User: How does a binder grip a site made of nonpolar strand surface, exposed backbone, acidic groups and tyrosine-rich loops? The target is a DUF3996 domain-containing protein from Myxococcia, possibly just one domain of it.

Target: MTLLALAALAGDAQATEIGTSNMFGLGIQLGDPLGLTGKYYLGGRTNAIDFTVGSHYYNNDYYYSNLALQAAFHWHLVELTSGGGVAIPFRIGVGGFLVFGDYYYNGRYDEFGFGARVPFGLDFDLESLPMQFYVELAFDLVLFPAPGPYVDGGVGFRYYF

Starting minibinder: PSLKEQLEEALEETKEHKKDFKDAYEYHKEETGDLVAMPFNARQIVARTIWIAILKAAIAELN

In silico complex, binder last:
């Protein structure tokens, strides 16, 4: 009776496995770019690095690439958690991107481009499963082929190991 | 061209691009209902609005 009661109470108090016991996740992002994503937590839930490999497939006339690589370091600043079985951290990051193939930005063509990015995100980290849904918007500073702004992002899902 | 002149040219170019994205957004809102195009153009309006503010601030520092 007492051990089962203690286990039940301990279970209710446990945090999500994401960024605690399960540090690495892989998944998909839908939106801009469209692709595959990974995230790795650095010794806790506060800091993580993410990466995405995908394509900016939509904008044929303005911002397009066959291959886009992006990565960022994130600070998870605050949890907007309710008691609903999900932790909801808000995060801000800084990072960069590389684009390859036929690359168009602002009417300019080149075979590659690069820049910096500042992503903002809400993660929905399930407490009962190592599954994360997220929404993200990022402000990109395109540096090559020419300086200029871009906003991308999307929604995604990661499973953590 | 001076740095100030380059920033002023970029500012005017950015304003023109913002107008183009606004026109594209309104076109899709009224004519197509395209659920990819509308958010795309909306995001680019936001990008240019912020960039315009940054460029104006930078130009002001050069006065």
């Amino acid at each position: 009776m007492t051990l089962l009661a203690l286990a039940a109470l301990a279970g209710d108090a446990q945090a999500t496995e994401i960024g605690t016991s399960n540090m690495f996740g892989l998944g998909i992002q839908l939106g801009d770019p469209l692709g595959l994503t990974g995230k790795y937590y650095l010794g806790g839930r506060t800091n993580a690095i993410d990466f995405t490999v995908g394509s900016h497939y939509y904008n044929n006339d303005y911002y397009y690439s066959n291959l886009a690589l992006q990565a960022a370091f994130h600070w998870h600043l605050v949890e907007l958690t309710s008691g609903g079985g999900v932790a909801i951290p808000f995060r801000i990051g800084v990072g960069g991107f590389l684009v390859f193939g036929d690359y168009y930005y602002n009417g300019r063509y080149d075979e590659f481009g690069f820049g910096a990015r500042v992503p903002f995100g809400l993660d929905f980290d399930l407490e009962s499963l190592p599954m994360q849904f997220y929404v993200e918007l990022a402000f990109d500073l395109v540096l090559f082929p020419a300086p200029g702004p871009y906003v991308d992002g999307g929604v995604g899902f990661r499973y953590y190991f | 061209p001076s740095l100030k002149e380059q920033l002023e040219e970029a500012l005017e170019e950015t304003k023109e691009h913002k107008k183009d994205f606004k026109d594209a957004y309104e076109y899709h809102k009224e004519e197509t209902g395209d659920l990819v195009a509308m958010p795309f153009n909306a995001r680019q309006i936001v990008a240019r609005t912020i960039w315009i503010a940054i460029l104006k601030a930078a130009i002001a520092e050069l006065n």

Model: It has to cover nonpolar surface while finding partners for the polar groups it buries. This 63-residue design meets the site mainly through helix 2, with some help from helix 1. All structures and binding outcomes here are computed, not measured.

User: What does A47I do in helix 2?

Model: The model makes this variant far less likely to bind. Binder Ala47 nestles against target Pro149, Tyr150 and Val151, whereas isoleucine yields no reliable placement. The space probably cannot take a branched side chain.

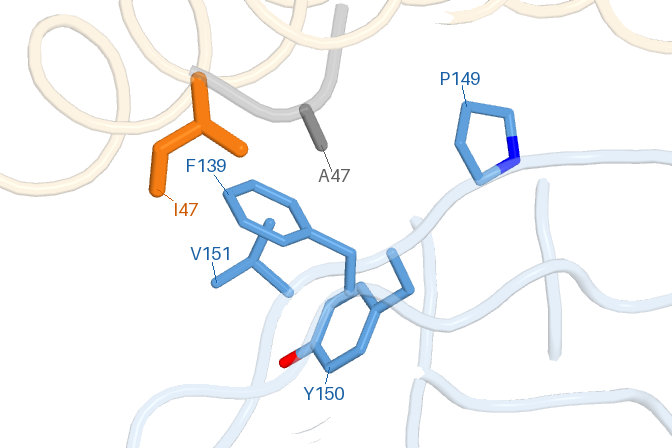
A47I near target Pro149, Tyr150 and Val151, with the old side chain gray, the new one orange and target residues blue. These views use one predicted model apiece and draw its polar contacts as dashes; the description keeps to bonds found in a majority of the models.

User: And R48I, next door?

Model: Predicted binding becomes much less likely. Binder Arg48 lies against target Pro149 and hydrogen-bonds to its backbone. Isoleucine's side chain can neither make that bond nor reach as far, but the new complex is too uncertain to show what matters.

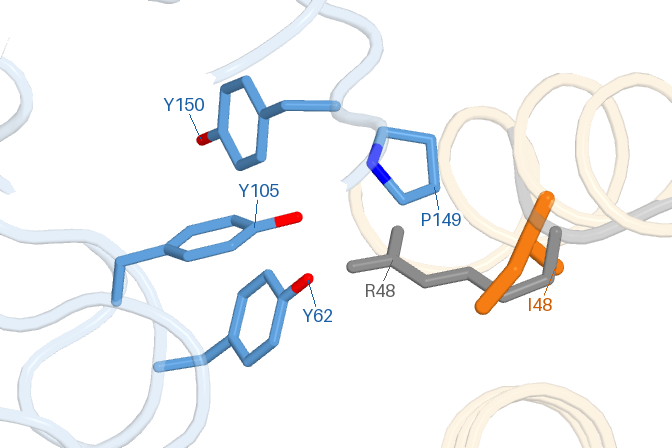
R48I, overlaid on the parent's pose, near target Tyr62, Pro149 and Tyr150.

User: What about V36P, early in helix 2?

Model: It is far less likely to bind, by the model. Binder Val36 rests on target Tyr58, while proline keeps no lasting contact. Proline may also distort the local backbone.

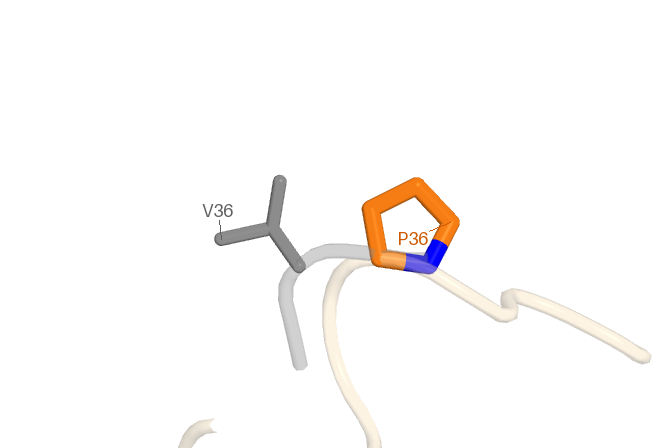
V36P, with the old binder overlaid on the new pose.

User: How does R43K fare in that helix?

Model: The computed chance of binding falls sharply. Binder Arg43 forms a salt bridge with target Asp32, hydrogen-bonds to the Val151 backbone and touches Val151 and Asp152. Lysine keeps the charge but gives no dependable pose, suggesting that arginine's ability to bond in several directions matters.

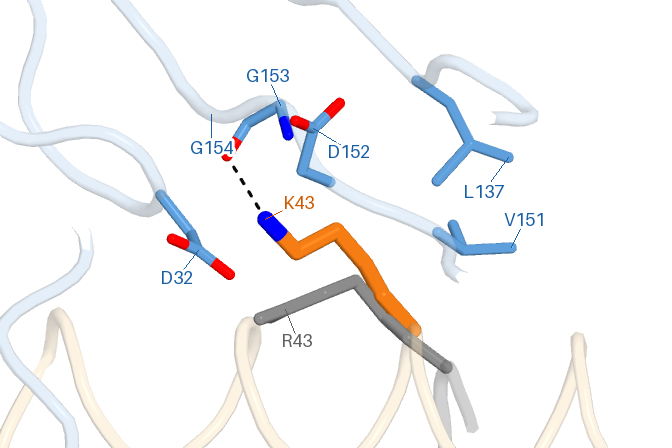
R43K near target Asp32, Val151 and Asp152.

User: What happens with R48M?

Model: Binding is much less likely in the prediction. Methionine is long and flexible, but it cannot replace arginine's hydrogen bond to target Pro149, and the binder's placement becomes uncertain. Length alone seems insufficient.

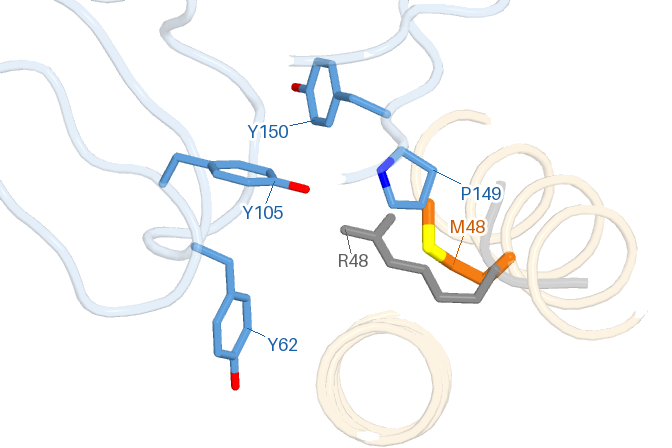
R48M near target Tyr62, Pro149 and Tyr150.

User: And V36A?

Model: The model rates it far less likely to bind. No clear pose emerges, perhaps because alanine is too short to cover target Tyr58 as valine does. Alanine suits helices, so lost packing could explain both this result and the proline one.

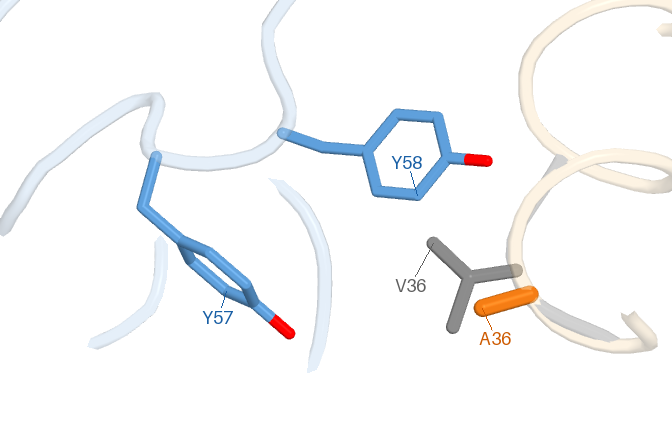
V36A beside target Tyr57 and Tyr58.

User: What about F21S in helix 1, with Q44M and I50P in helix 2?

Model: Together they greatly lower the predicted likelihood of binding. In the parent, Phe21 meets target Tyr62, Ile50 meets target Phe139, and Gln44 touches target Tyr150 while bonding to the Val151 backbone. The variant cannot be placed reliably. A lost ring, a lost hydrogen bond or a mid-helix proline could each be responsible.

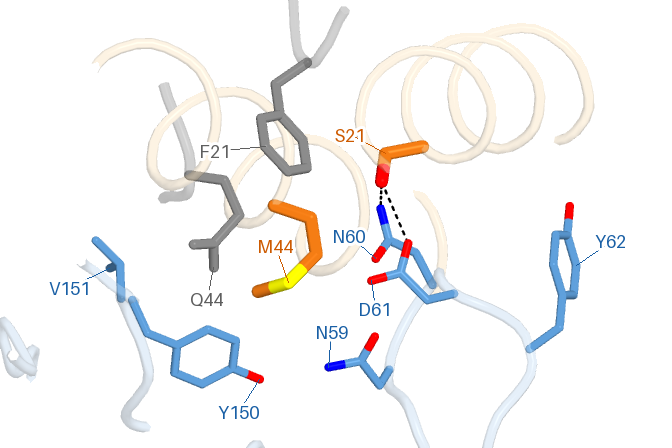
Q44M and F21S near target Tyr62, Tyr150 and Val151.

User: What does A37T do in helix 2?

Model: It is less likely to bind, by the model, so the starting design remains the parent. Binder Ala37 only grazes target Tyr58, while threonine hydrogen-bonds to it. The contacts do not explain the decline.

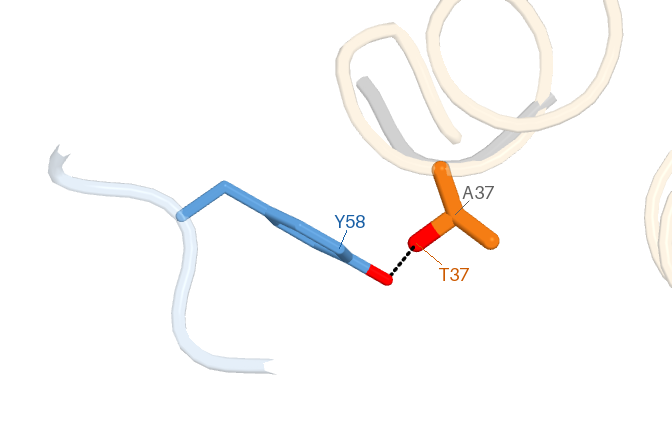
A37T beside target Tyr58.

User: How about E12K, R48M and E61A together?

Model: Modelled binding is far less likely. Binder Glu12 in helix 1 and Glu61 in helix 2 have no persistent target partners, while Arg48 engages target Pro149. The pose becomes uncertain, as with R48M alone, so the other substitutions offer no apparent rescue.

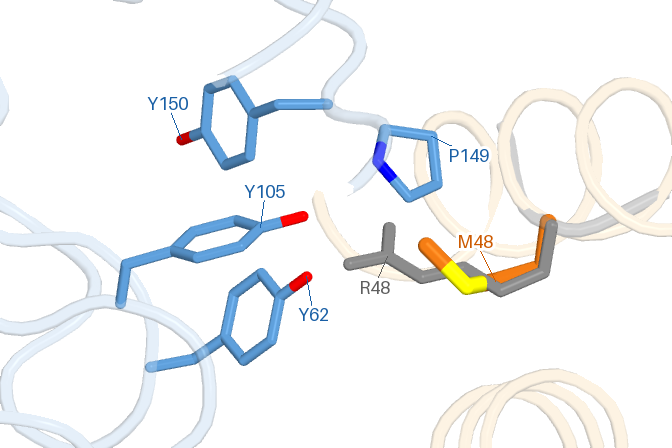
R48M, overlaid on the parent's pose, near target Tyr105, Pro149 and Tyr150.

User: And W51Y, in helix 2?

Model: This variant is more likely to bind, by the model, and becomes the parent. Like tryptophan, binder Tyr51 covers target Leu141, Gly148 and Pro149, and binder Ile54 now reaches target Phe139. The smaller ring may let the helix settle more closely against the strands.

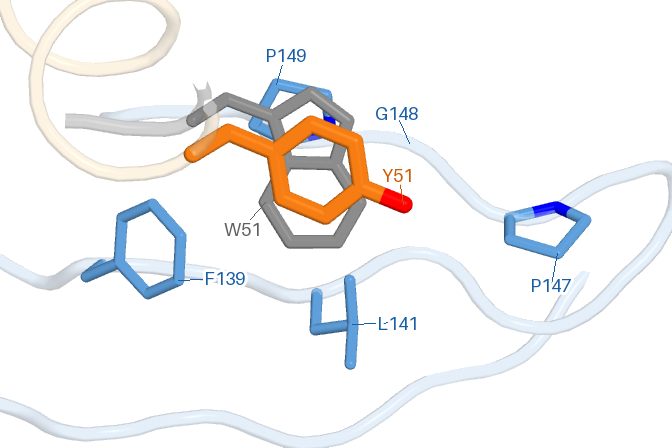
W51Y near target Phe139, Leu141, Gly148 and Pro149.

User: What does R48Y do on that parent?

Model: The predicted chance of binding is about unchanged, and the parent stays. Binder Tyr48 loses the backbone bond but still leans on target Pro149 and hydrogen-bonds to target Asn106, which binder His17 now also presses against. The backbone bond therefore looks replaceable, at least in this parent.

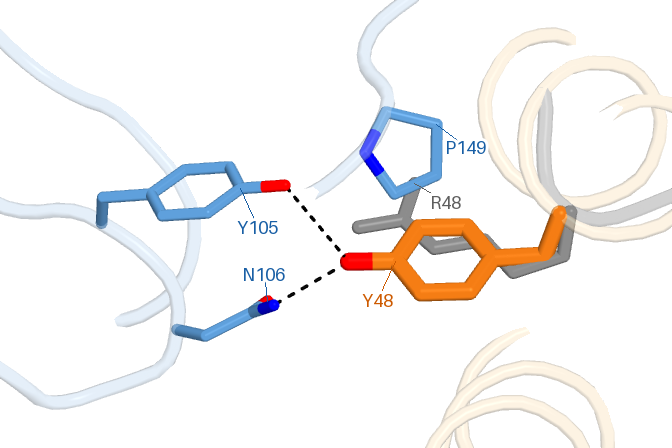
R48Y near target Tyr105, Asn106 and Pro149.

User: What about H17D, V36I and R48H?

Model: The model finds this combination more likely to bind, and all three carry forward. In helix 1, Asp17 only brushes target Asn106, as histidine does in the parent. Binder Ile36 keeps the contact with target Tyr58, and His48 lies on target Pro149 without the backbone bond. Binder Phe40 also gains target Tyr62. No single substitution can take the credit, though arginine, tyrosine and histidine share a flat, polar group that may suit position 48.

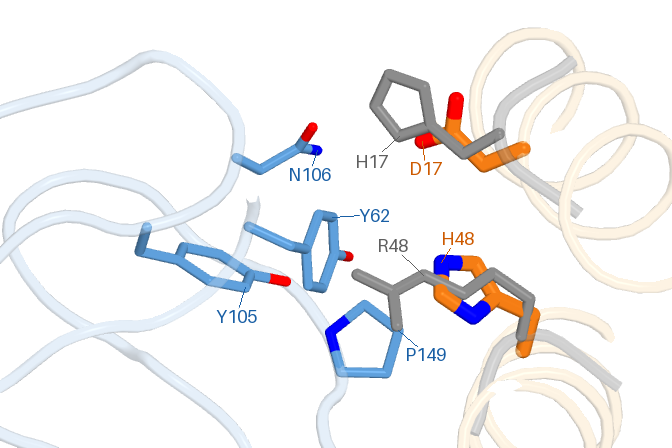
R48H and H17D near target Tyr62, Asn106 and Pro149.

User: How does P39D fare in helix 2?

Model: Predicted binding becomes more likely, making this the new parent. Binder Pro39 has no stable target contact, whereas aspartate hydrogen-bonds to target Tyr58 and rests against it. Binder Arg43 now touches that tyrosine too. The new contacts may help, as may removing a proline from the helix.

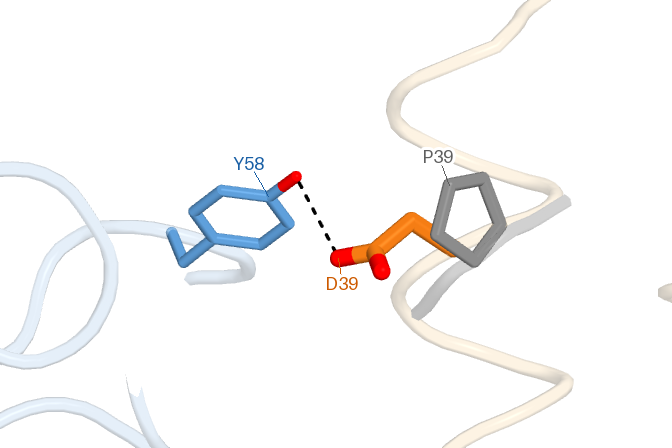
P39D beside target Tyr58.

User: And F21Y?

Model: The computed likelihood of binding drops. Binder Phe21 sits against target Tyr62, but tyrosine only skims target Tyr62 and Asn106. The added hydroxyl may displace the ring, and the parent keeps phenylalanine.

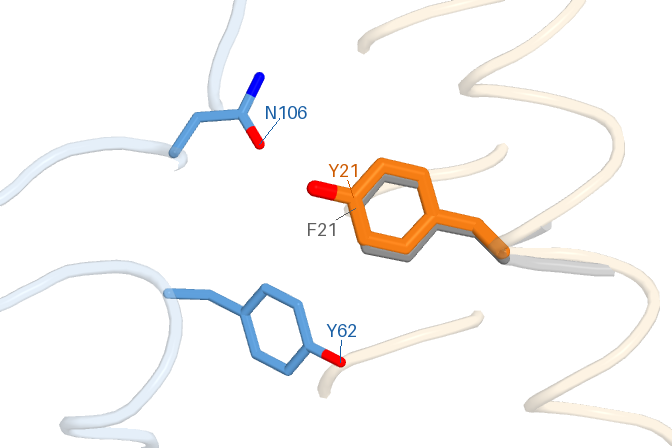
F21Y near target Tyr62 and Asn106.

User: What about F40Y, in helix 2?

Model: By the model, it is less likely to bind than the parent. Either ring contacts target Tyr58, Asn59, Tyr62 and Tyr150, but with tyrosine, binder Asp39 loses its packing against Tyr58. The hydroxyl may disturb an already snug cluster.

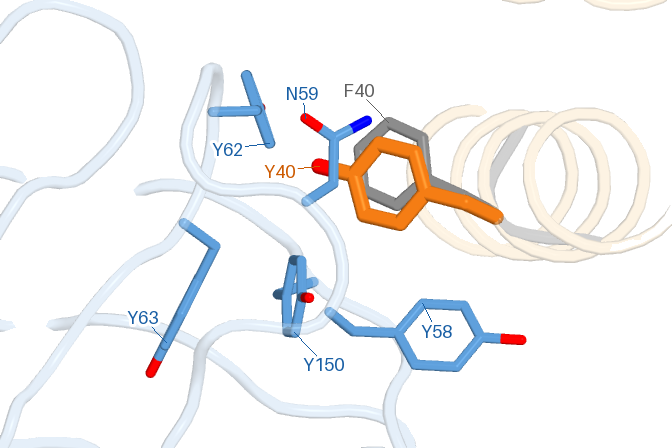
F40Y among target Tyr58, Asn59, Tyr62 and Tyr150.

User: What do I36Q, D39N and R43K do together?

Model: They make predicted binding far less likely. Binder Gln36 shifts from target Tyr58 to Tyr62, and Asn39 gives up Tyr58 for a glancing contact with target Asn59. Binder Lys43 keeps the salt bridge to target Asp32 but bonds to Tyr150 instead of the Val151 backbone. Binder Gln44 also loses its bond to that backbone, while Phe21 and Phe40 release target Tyr62 and Asn59, respectively. A new contact between binder Tyr51 and target Phe139 does not appear to compensate. The effects cannot be separated, although R43K alone is damaging in the starting design.

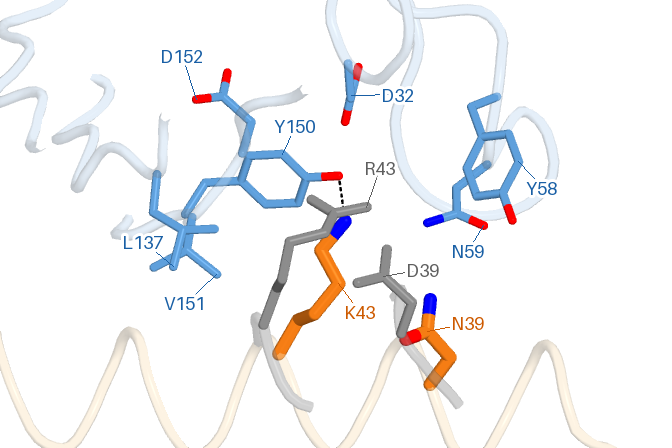
R43K and D39N near target Asp32, Tyr58, Tyr150 and Val151.

User: Which design is best overall?

Model: The one carrying H17D, V36I, P39D, R48H and W51Y. By the model, it is far more likely to bind than the start, and its interface is confidently predicted.

Final sequence: PSLKEQLEEALEETKEDKKDFKDAYEYHKEETGDLIAMDFNARQIVAHTIYIAILKAAIAELN

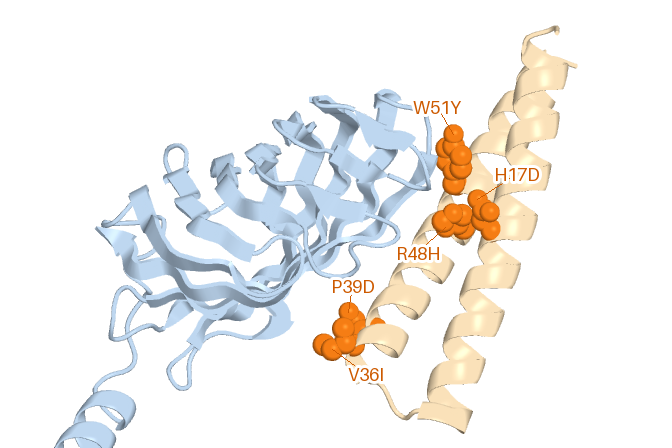
The whole final complex, with the target pale blue, the binder pale orange and side chains that differ from the start as orange spheres.

User: What does this target want from a binder?

Model: The predictions favor a helix with polar anchors flanked by close packing. At its center, binder Arg43 pairs with target Asp32 and, along with Gln44, bonds to the target's Val151 backbone. Toward the loops, they favor phenylalanine at binder positions 21 and 40, with a branched nonpolar residue at 36 and aspartate at 39 against target Tyr58. Over the strands, they favor a small alanine at 47, a flat polar group at 48 and tyrosine over tryptophan at 51, while binder Ile50 and Ile54 cover target Phe139.

They disfavor lysine at 43, bulk at 47, isoleucine or methionine at 48, alanine or proline at 36, threonine at 37, and hydroxyls on the rings at 21 and 40.